# Reading a Nanobody Interface on a SnoaL-like Protein

The target is a SnoaL-like domain-containing protein from the fungus Favolaschia claudopus. Its site combines apolar helix residues such as Ala17, Ala20 and Leu21, a loop carrying the acidic Asp26, and strand residues such as Glu74, Tyr75 and Val77.

Target sequence: MTIKATLESKQLQNAHAFLALMSVPDFDGVAELLAPNFMLEFFPESLSPPGGKHALNGKETVKFFKRATDDVFEYIVYLPPLYTFQGPDAVVIHVKSEGMTKSQRKYENEYMYTFQFSGEKIVKLGQFVDSKYYAEFFGAGGVAAAGACDSDA

The binder is a nanobody, a single antibody domain that makes contact mainly through three loops, CDR1 to CDR3.

Starting binder sequence: DVQLVESGGGLVQAGGSLGLSCAASGTTGPFNRMGWYRQAPGKQREMVATSTSSGSINYADSAKGRFTISRDNAKNTVYLQMNSLKPEDTAVYYCNYLVASIETLAARYWGQGTQVTVSS

In silico complex, binder last:
């Protein structure tokens, strides 16, 4: 398959835009980057409950991240990427985040984001986190469990 | 770089009102978050109110019902209207600006702060 230089440039821009808009955050802007059949998968699978993996469609993805900023994080921003790699209809970004929880805990994680595209839109996203850091910070239930506890308190 | 200029601080009696403003200039952008933080002597800096370019607004519990954040996007300016002020509101108030771009992802900037003193 031949990749046009203009399309590759837009795909790279949209991968970076995803991370930039998440940092604001601007979730309507994030939603505009996603294809109608978008799916997010969380990695590593070992962080998931037994027998499960988390796969979210576009609306569920936006809702999940909005709840994280509503319930858990005061802010979380993505720093300039350590590495960016581009192939046919794909971008991989190695990036770190920094943030602060509403309970005043400093959060500094590291990610591999794998973006797959249909045209200019993101059709699939894999989020691979530093599992040791994530589990030690939130426990096995992840950010969702932390948010549920804070919300019930 | 972004430069932030706060104004509107000062001395006011308990129960009074005060308006703060913060103008951002330089390498600003359409995707941003502006907000007010404060730091009282001997305490950690805390969020007071934030407003995003997408229209989201958040308040600290101590500010809800008394303070109102607003913005003028054409002027890159954020305002904080503070009503029913209490001596506990005495602090240095800092403007914070976060701008997101494709080239640099996110960058955060702080103002120099403006003193608010509420006398009893």

Numbering runs sequentially along each chain and follows no antibody scheme. The complexes are computer models, and the binding outcomes are predictions drawn from them, not measurements.

In the starting model, binder Phe31 and Arg33 (CDR1) meet target Leu21 and Val24, Thr52 and Ser54 (CDR2) meet Val24 and Asp26, and CDR3 covers much of the rest. Each variant is compared with the parent sequence, the best design so far, which is replaced only when a variant is predicted to be better.

## 1. Ser54 to Lys

Q: Binder Ser54, in CDR2, contacts target Asp26. What happens when this small polar residue becomes a long, positively charged one?

A: The change is predicted to be deleterious, so the parent sequence stays. Lys54 has no reliably modelled position. Opposite charges would seem to suit Asp26, so the contacts leave this result unexplained.

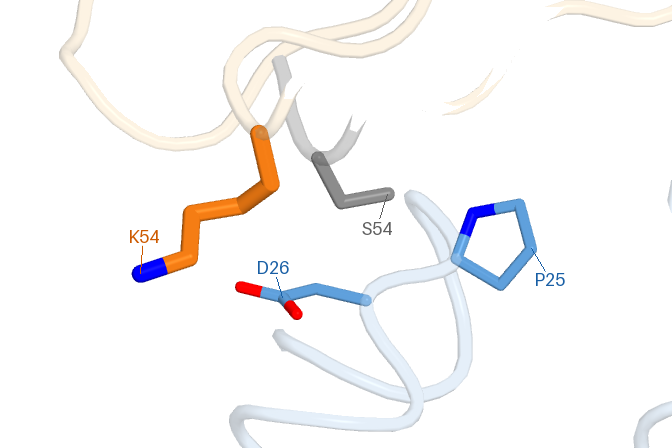
Close-up of Ser54 to Lys with target Pro25 and Asp26; the old side chain is gray, the new one orange and the target's residues blue. Dashes in these pictures mark polar contacts in a single prediction; the text follows the consensus of the predictions, so the two can differ.

## 2. Phe31 to Leu and Arg33 to Gln

Q: In CDR1, Phe31 rests against target Leu21, while the Arg33 side chain hydrogen-bonds to the backbone of target Val24. How does the interface take two changes here, to Leu and Gln?

A: Together they are predicted to be strongly damaging. Neither new residue is placed with confidence. The pair gives up an aromatic ring and a positive charge, a likely reason for the loss, but the two effects cannot be separated.

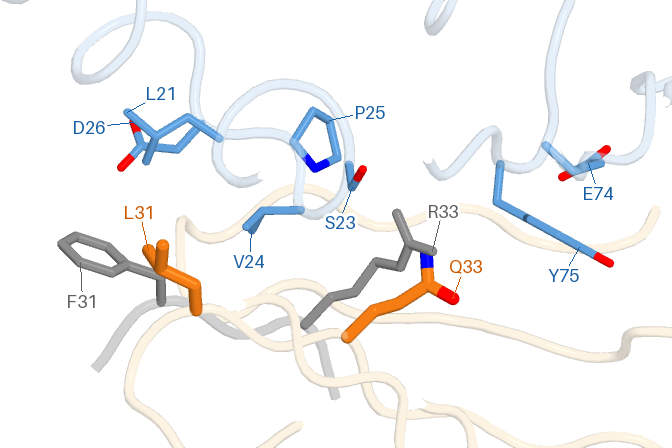
Close-up of Arg33 to Gln and Phe31 to Leu with target Leu21, Ser23, Val24, Pro25, Asp26, Glu74 and Tyr75.

## 3. Ser54 to Gly and Ser101 to Ile

Q: Ser54 still contacts target Asp26, and Ser101, in CDR3, only grazes target Ala20. What if the first loses its side chain and the second gains a bulky apolar one?

A: This variant is predicted to be strongly deleterious. The model settles on no dependable contacts for either residue. Gly54 can no longer offer a hydroxyl to Asp26, which may contribute, though the share owed to Ile101 is unknown.

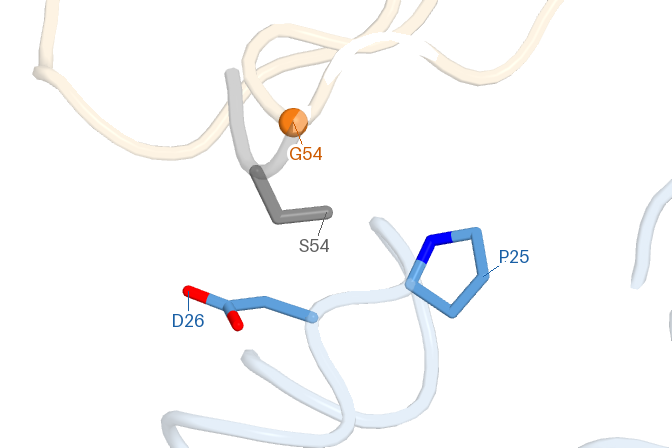
Close-up of Ser54 to Gly with target Pro25 and Asp26.

## 4. Leu98 to Arg

Q: Leu98, early in CDR3, makes an apolar contact with target Val77. Does a long, charged side chain do better or worse here?

A: The change is predicted to be highly beneficial, and Arg98 enters the parent sequence. It lightly touches target Val24, Pro25, Glu74 and Tyr75, and its positive charge probably suits acidic Glu74. The whole pose also shifts: Phe31 now reaches Ala17 and Ala20, and Thr52 hydrogen-bonds to Asp26, while Arg33 loses its hydrogen bond, Ser54 its packing against Asp26, and Ile102 its contact with Gln13.

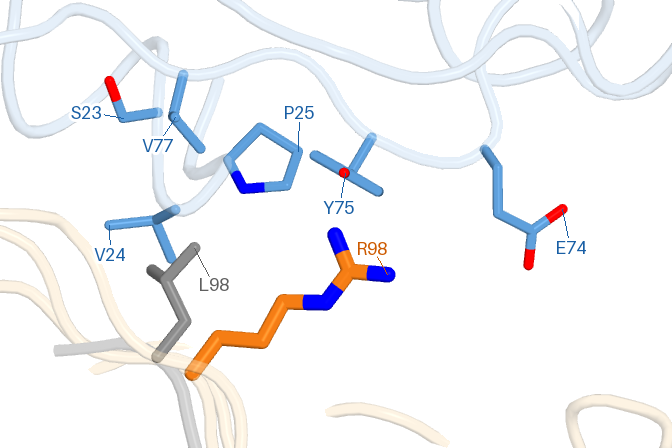
Close-up of Leu98 to Arg with target Ser23, Val24, Pro25, Glu74, Tyr75 and Val77.

## 5. Asn32 to Leu and Arg108 to Tyr

Q: Asn32, in CDR1, lightly touches target Val24, and Arg108, late in CDR3, lies against target Tyr75. What follows when they become Leu and Tyr?

A: The pair is predicted to be strongly damaging. Leu32 keeps the light touch on Val24, but Tyr108 makes only slight contact with Tyr75 and Val77. Nearby, Ala100 loses Ser23, and Ile102 loses Leu19 and Pro81. Tyr108 lacks arginine's charge and length, which may weaken this edge, though Leu32 could also be at fault.

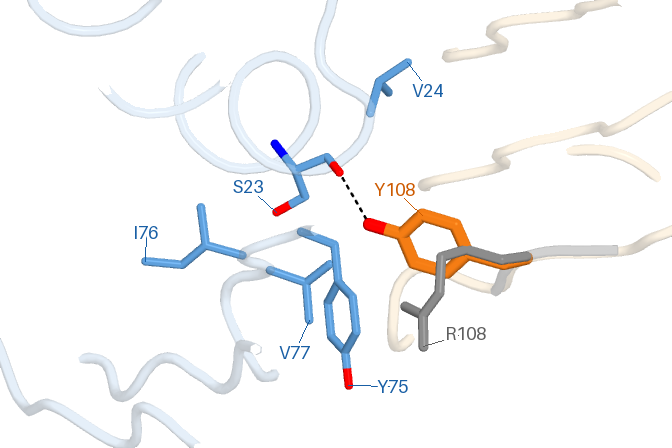
Close-up of Arg108 to Tyr with target Ser23, Val24, Tyr75, Ile76 and Val77.

## 6. Thr52 to Pro and Ala106 to His

Q: Thr52 hydrogen-bonds to target Asp26 and packs against it; Ala106, in CDR3, nestles against target Val77. Can Pro and His take over?

A: The outcome is predicted to be strongly deleterious, with neither replacement confidently positioned. Proline has no hydroxyl to hydrogen-bond with Asp26, a plausible cause, but His106 changes at the same time.

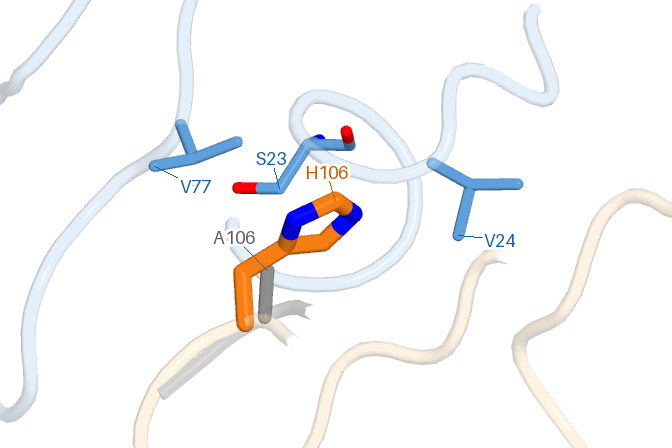
Close-up of Ala106 to His with target Ser23, Val24 and Val77.

## 7. Arg98 to Leu and Arg108 to Tyr

Q: Arg98 lightly touches Val24, Pro25, Glu74 and Tyr75 on the target, and Arg108 lies against Tyr75. What if both arginines go, to Leu and Tyr?

A: The variant is predicted to be strongly damaging, and no clear contacts emerge for the new residues. Leu98 restores the starting residue, so undoing that earlier gain probably accounts for part of the loss. The cost of Tyr108 remains entangled with it.

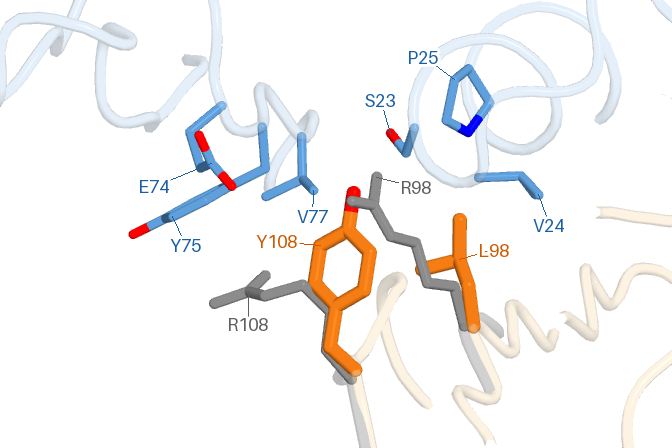
Close-up of Arg108 to Tyr and Arg98 to Leu, the variant laid onto the earlier design's pose, with target Ser23, Val24, Pro25, Glu74, Tyr75 and Val77.

## 8. Ala100 to Asn

Q: Ala100, in the middle of CDR3, packs against target Ala20 and Ser23. Is there room for a larger, polar side chain?

A: This single change is predicted to be strongly deleterious, and the model cannot place Asn100 dependably. Asparagine is bulkier and more polar than alanine, so it probably suits the contact with Ala20 less well.

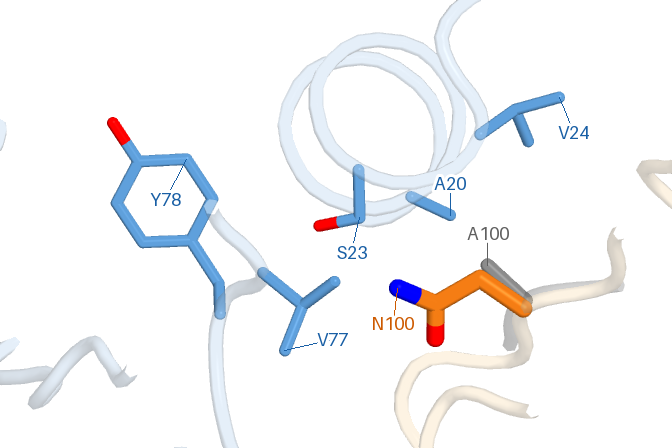
Close-up of Ala100 to Asn with target Ala20, Ser23, Val24, Val77 and Tyr78.

## 9. Ser56 to Arg and Ala106 to Trp

Q: Ser56, in CDR2, hydrogen-bonds to target Asp28, and Ala106 rests on target Val77. What do a charged Arg and a large Trp do in their places?

A: They are predicted to be strongly damaging as a pair, and neither has a trustworthy modelled position. Arginine's charge should in principle suit Asp28; the far greater size of Trp106 may be the problem, but this variant cannot settle it.

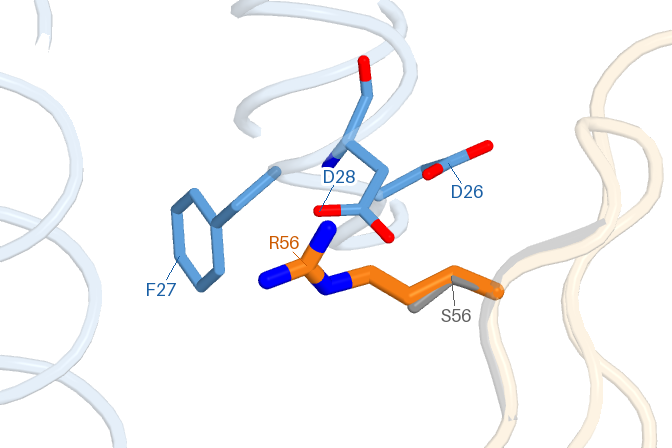
Close-up of Ser56 to Arg, the variant laid onto the earlier design's pose, with target Asp26, Phe27 and Asp28.

## 10. Phe31 to Asn

Q: Phe31 now packs against target Ala17, Ala20 and Leu21. What if it alone becomes a small polar residue?

A: The change is predicted to be strongly deleterious. Asn31 has no confidently modelled contacts. Its polar side chain is probably a poor substitute for a large aromatic ring on this apolar patch.

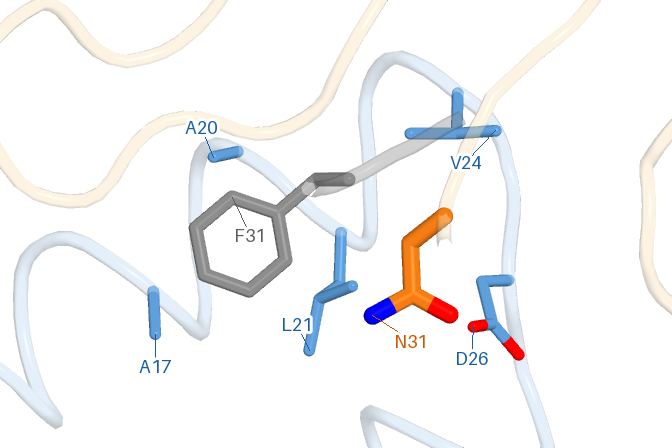
Close-up of Phe31 to Asn with target Ala17, Ala20, Leu21, Val24 and Asp26.

## 11. Thr52 to Tyr and Leu105 to Phe

Q: Thr52 hydrogen-bonds to target Asp26, and Leu105, in CDR3, lightly touches target Leu79 and Pro80. Do two larger aromatic residues improve matters?

A: The prediction is strongly damaging. Tyr52 still packs against Asp26 but no longer hydrogen-bonds to it, while Phe105 gains contact with target Val77, Leu79 and Glu98. More contact does not bring a better outcome; the added bulk may disturb the fit, at one position or both.

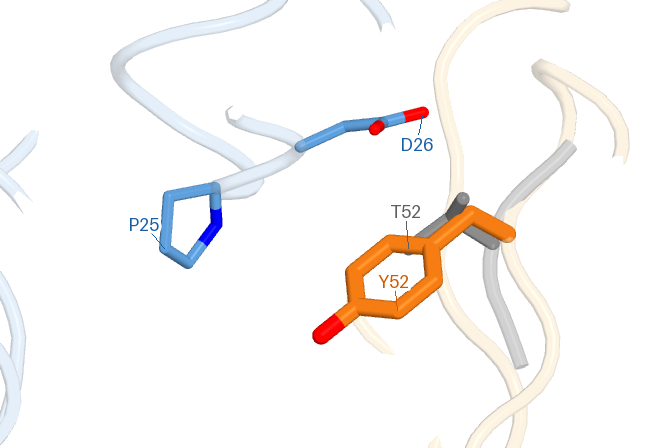
Close-up of Thr52 to Tyr with target Pro25 and Asp26.

## 12. Thr52 to Ile

Q: Thr52 keeps its hydrogen bond to target Asp26 in the parent sequence. What does an apolar side chain do here, with nothing else altered?

A: It is predicted to be strongly deleterious, and Ile52 is not placed reliably. Isoleucine is branched like threonine but has no hydroxyl, so the lost hydrogen bond to Asp26 is the likely reason.

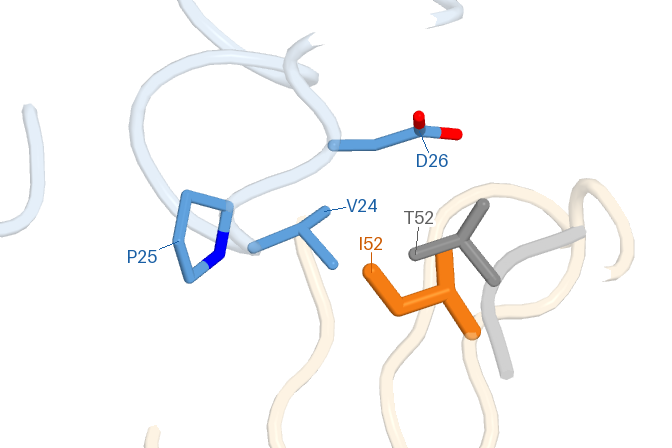
Close-up of Thr52 to Ile with target Val24, Pro25 and Asp26.

## 13. Glu103 to Gly and Thr104 to Gly

Q: Glu103 and Thr104, neighbors in CDR3, each touch target Pro80 only lightly. What if both side chains are removed?

A: The pair is predicted to be advantageous and joins the parent sequence. Gly103 lightly touches His16, Pro80 and Pro81; Gly104 touches Tyr78 and Pro80. Elsewhere, Arg98 now packs against Val24 and Ile102 against Ala17, though Ala100 loses Ser23 and Ile102 loses Leu19 and Pro81. Glycine's flexibility may let the loop settle better, with credit shared between the two.

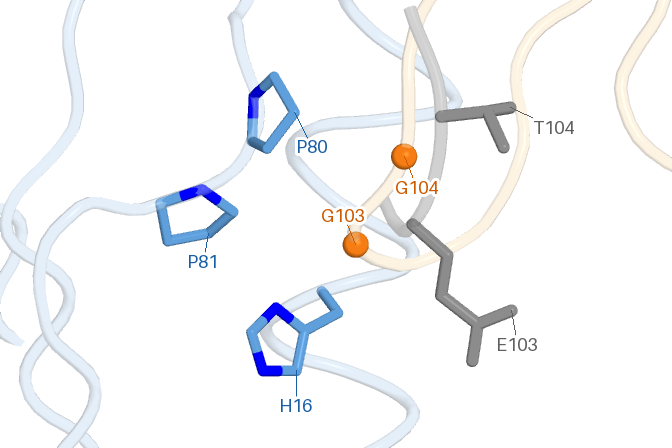
Close-up of Glu103 to Gly and Thr104 to Gly with target His16, Pro80 and Pro81.

## 14. Asn32 to Ala and Arg98 to His

Q: Asn32 lightly touches target Val24, and Arg98 packs against the same residue. Can Ala and His serve instead?

A: The variant is predicted to be deleterious. Ala32 keeps its slight touch, and His98 even hydrogen-bonds to the backbone of Val24 while packing against it. Histidine is shorter and usually less charged than arginine, which may matter more than the new bond, but Ala32 also shares the doubt.

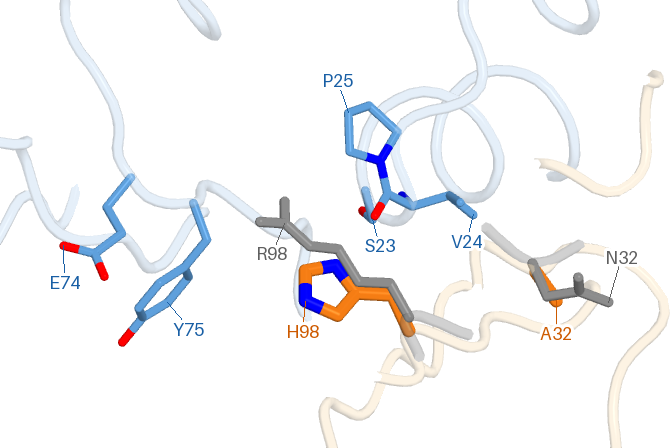
Close-up of Arg98 to His and Asn32 to Ala with target Ser23, Val24, Pro25, Glu74 and Tyr75.

## 15. Ala100 to Val and Ile102 to Leu

Q: Ala100 packs against target Ala20, and Ile102 against Gln13, His16 and Ala17. How do two modest apolar swaps fare?

A: They are predicted to be damaging. Val100 touches Ala20, Ser23 and Val24, and Leu102 keeps all the contacts of Ile102. Ser54 and Arg98 also gain hydrogen bonds to target backbone, yet Ser56 loses Asp28, Ala106 loses Val77 and Arg108 loses Tyr75. Those losses may outweigh the gains; which change causes them is unclear.

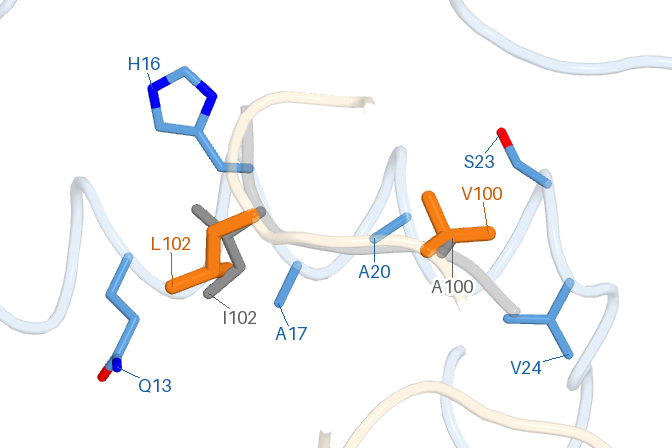
Close-up of Ile102 to Leu and Ala100 to Val with target Gln13, His16, Ala17, Ala20, Ser23 and Val24.

## 16. Pro30 to Ser and Asn58 to Asp

Q: Neither Pro30, in CDR1, nor Asn58, in CDR2, has a steady target contact. What can Ser and Asp add?

A: Together they are predicted to be beneficial, and both enter the parent sequence. Ser30 still has no steady contact, but Asp58 forms a salt bridge with target Lys66, a likely source of the gain given their opposite charges. Arg33 also gains a hydrogen bond to the backbone of Pro25, while the Ser54 backbone loses one to Asp26. The share owed to Ser30 is untested.

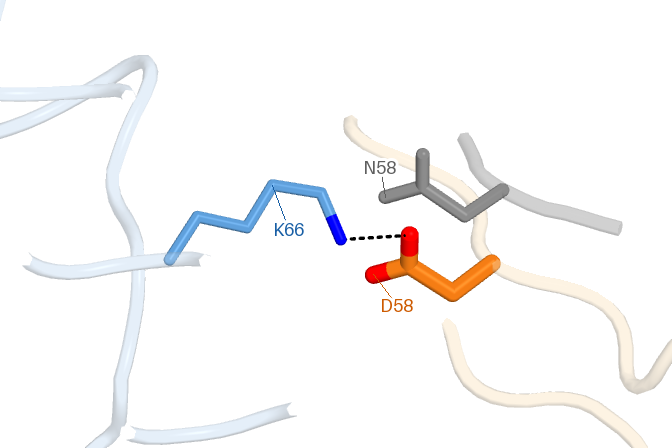
Close-up of Asn58 to Asp with target Lys66.

## 17. Phe31 to Gly and Leu105 to Phe

Q: Phe31 packs against target Ala17, Ala20 and Leu21, and Leu105 against Pro80. What if the aromatic ring leaves the first position and one appears at the second?

A: The swap is predicted to be strongly deleterious, with no dependable placement for either residue. Gly31 leaves the apolar patch without a side chain to cover it, a probable cause, though Phe105 may add to the harm.

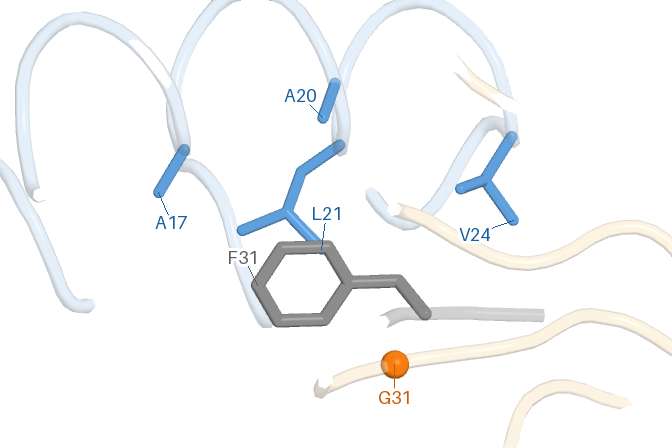
Close-up of Phe31 to Gly with target Ala17, Ala20, Leu21 and Val24.

## The best design

The best design overall is the variant with Ser30 and Asp58, which also carries Arg98, Gly103 and Gly104. It is predicted to be far better than the starting design, and its interface is modelled with confidence.

Final binder sequence: DVQLVESGGGLVQAGGSLGLSCAASGTTGSFNRMGWYRQAPGKQREMVATSTSSGSIDYADSAKGRFTISRDNAKNTVYLQMNSLKPEDTAVYYCNYRVASIGGLAARYWGQGTQVTVSS

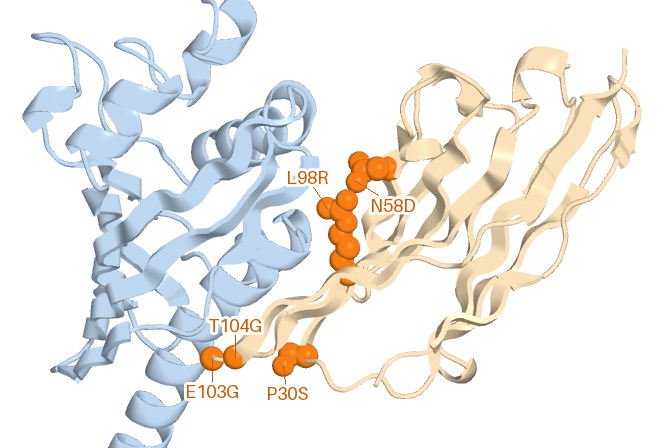
The whole final complex, with the target pale blue, the binder pale orange, and the side chains that differ from the start shown as orange spheres.

## What this target wants from a binder

The predictions favor a large aromatic residue at position 31, against Ala17, Ala20 and Leu21: Asn fails alone, and Leu and Gly fail in pairs. Position 52 wants a small side chain with a hydroxyl for Asp26; Ile fails alone, and Pro and Tyr in company. Position 54 favors Ser over Lys and, less certainly, Gly.

At position 98, a long, positively charged Arg beside Val24 is preferred to Leu, and probably to His. Position 100 wants small, apolar Ala against Ala20; Asn is clearly disfavored, Val only in a pair. An acidic residue at 58 appears to suit Lys66, and glycines at 103 and 104 appear to help CDR3.

Other advice is more tentative, because the evidence comes only from paired changes: keep Arg33 near Pro25, Ser56 at Asp28, Ile102 over Gln13, His16 and Ala17, Leu105 at Pro80, small Ala106 at Val77, and Arg108 at Tyr75. Above all, avoid polar or missing side chains on the apolar helix patch, and avoid assuming that extra bulk, charge or contact must improve predicted binding.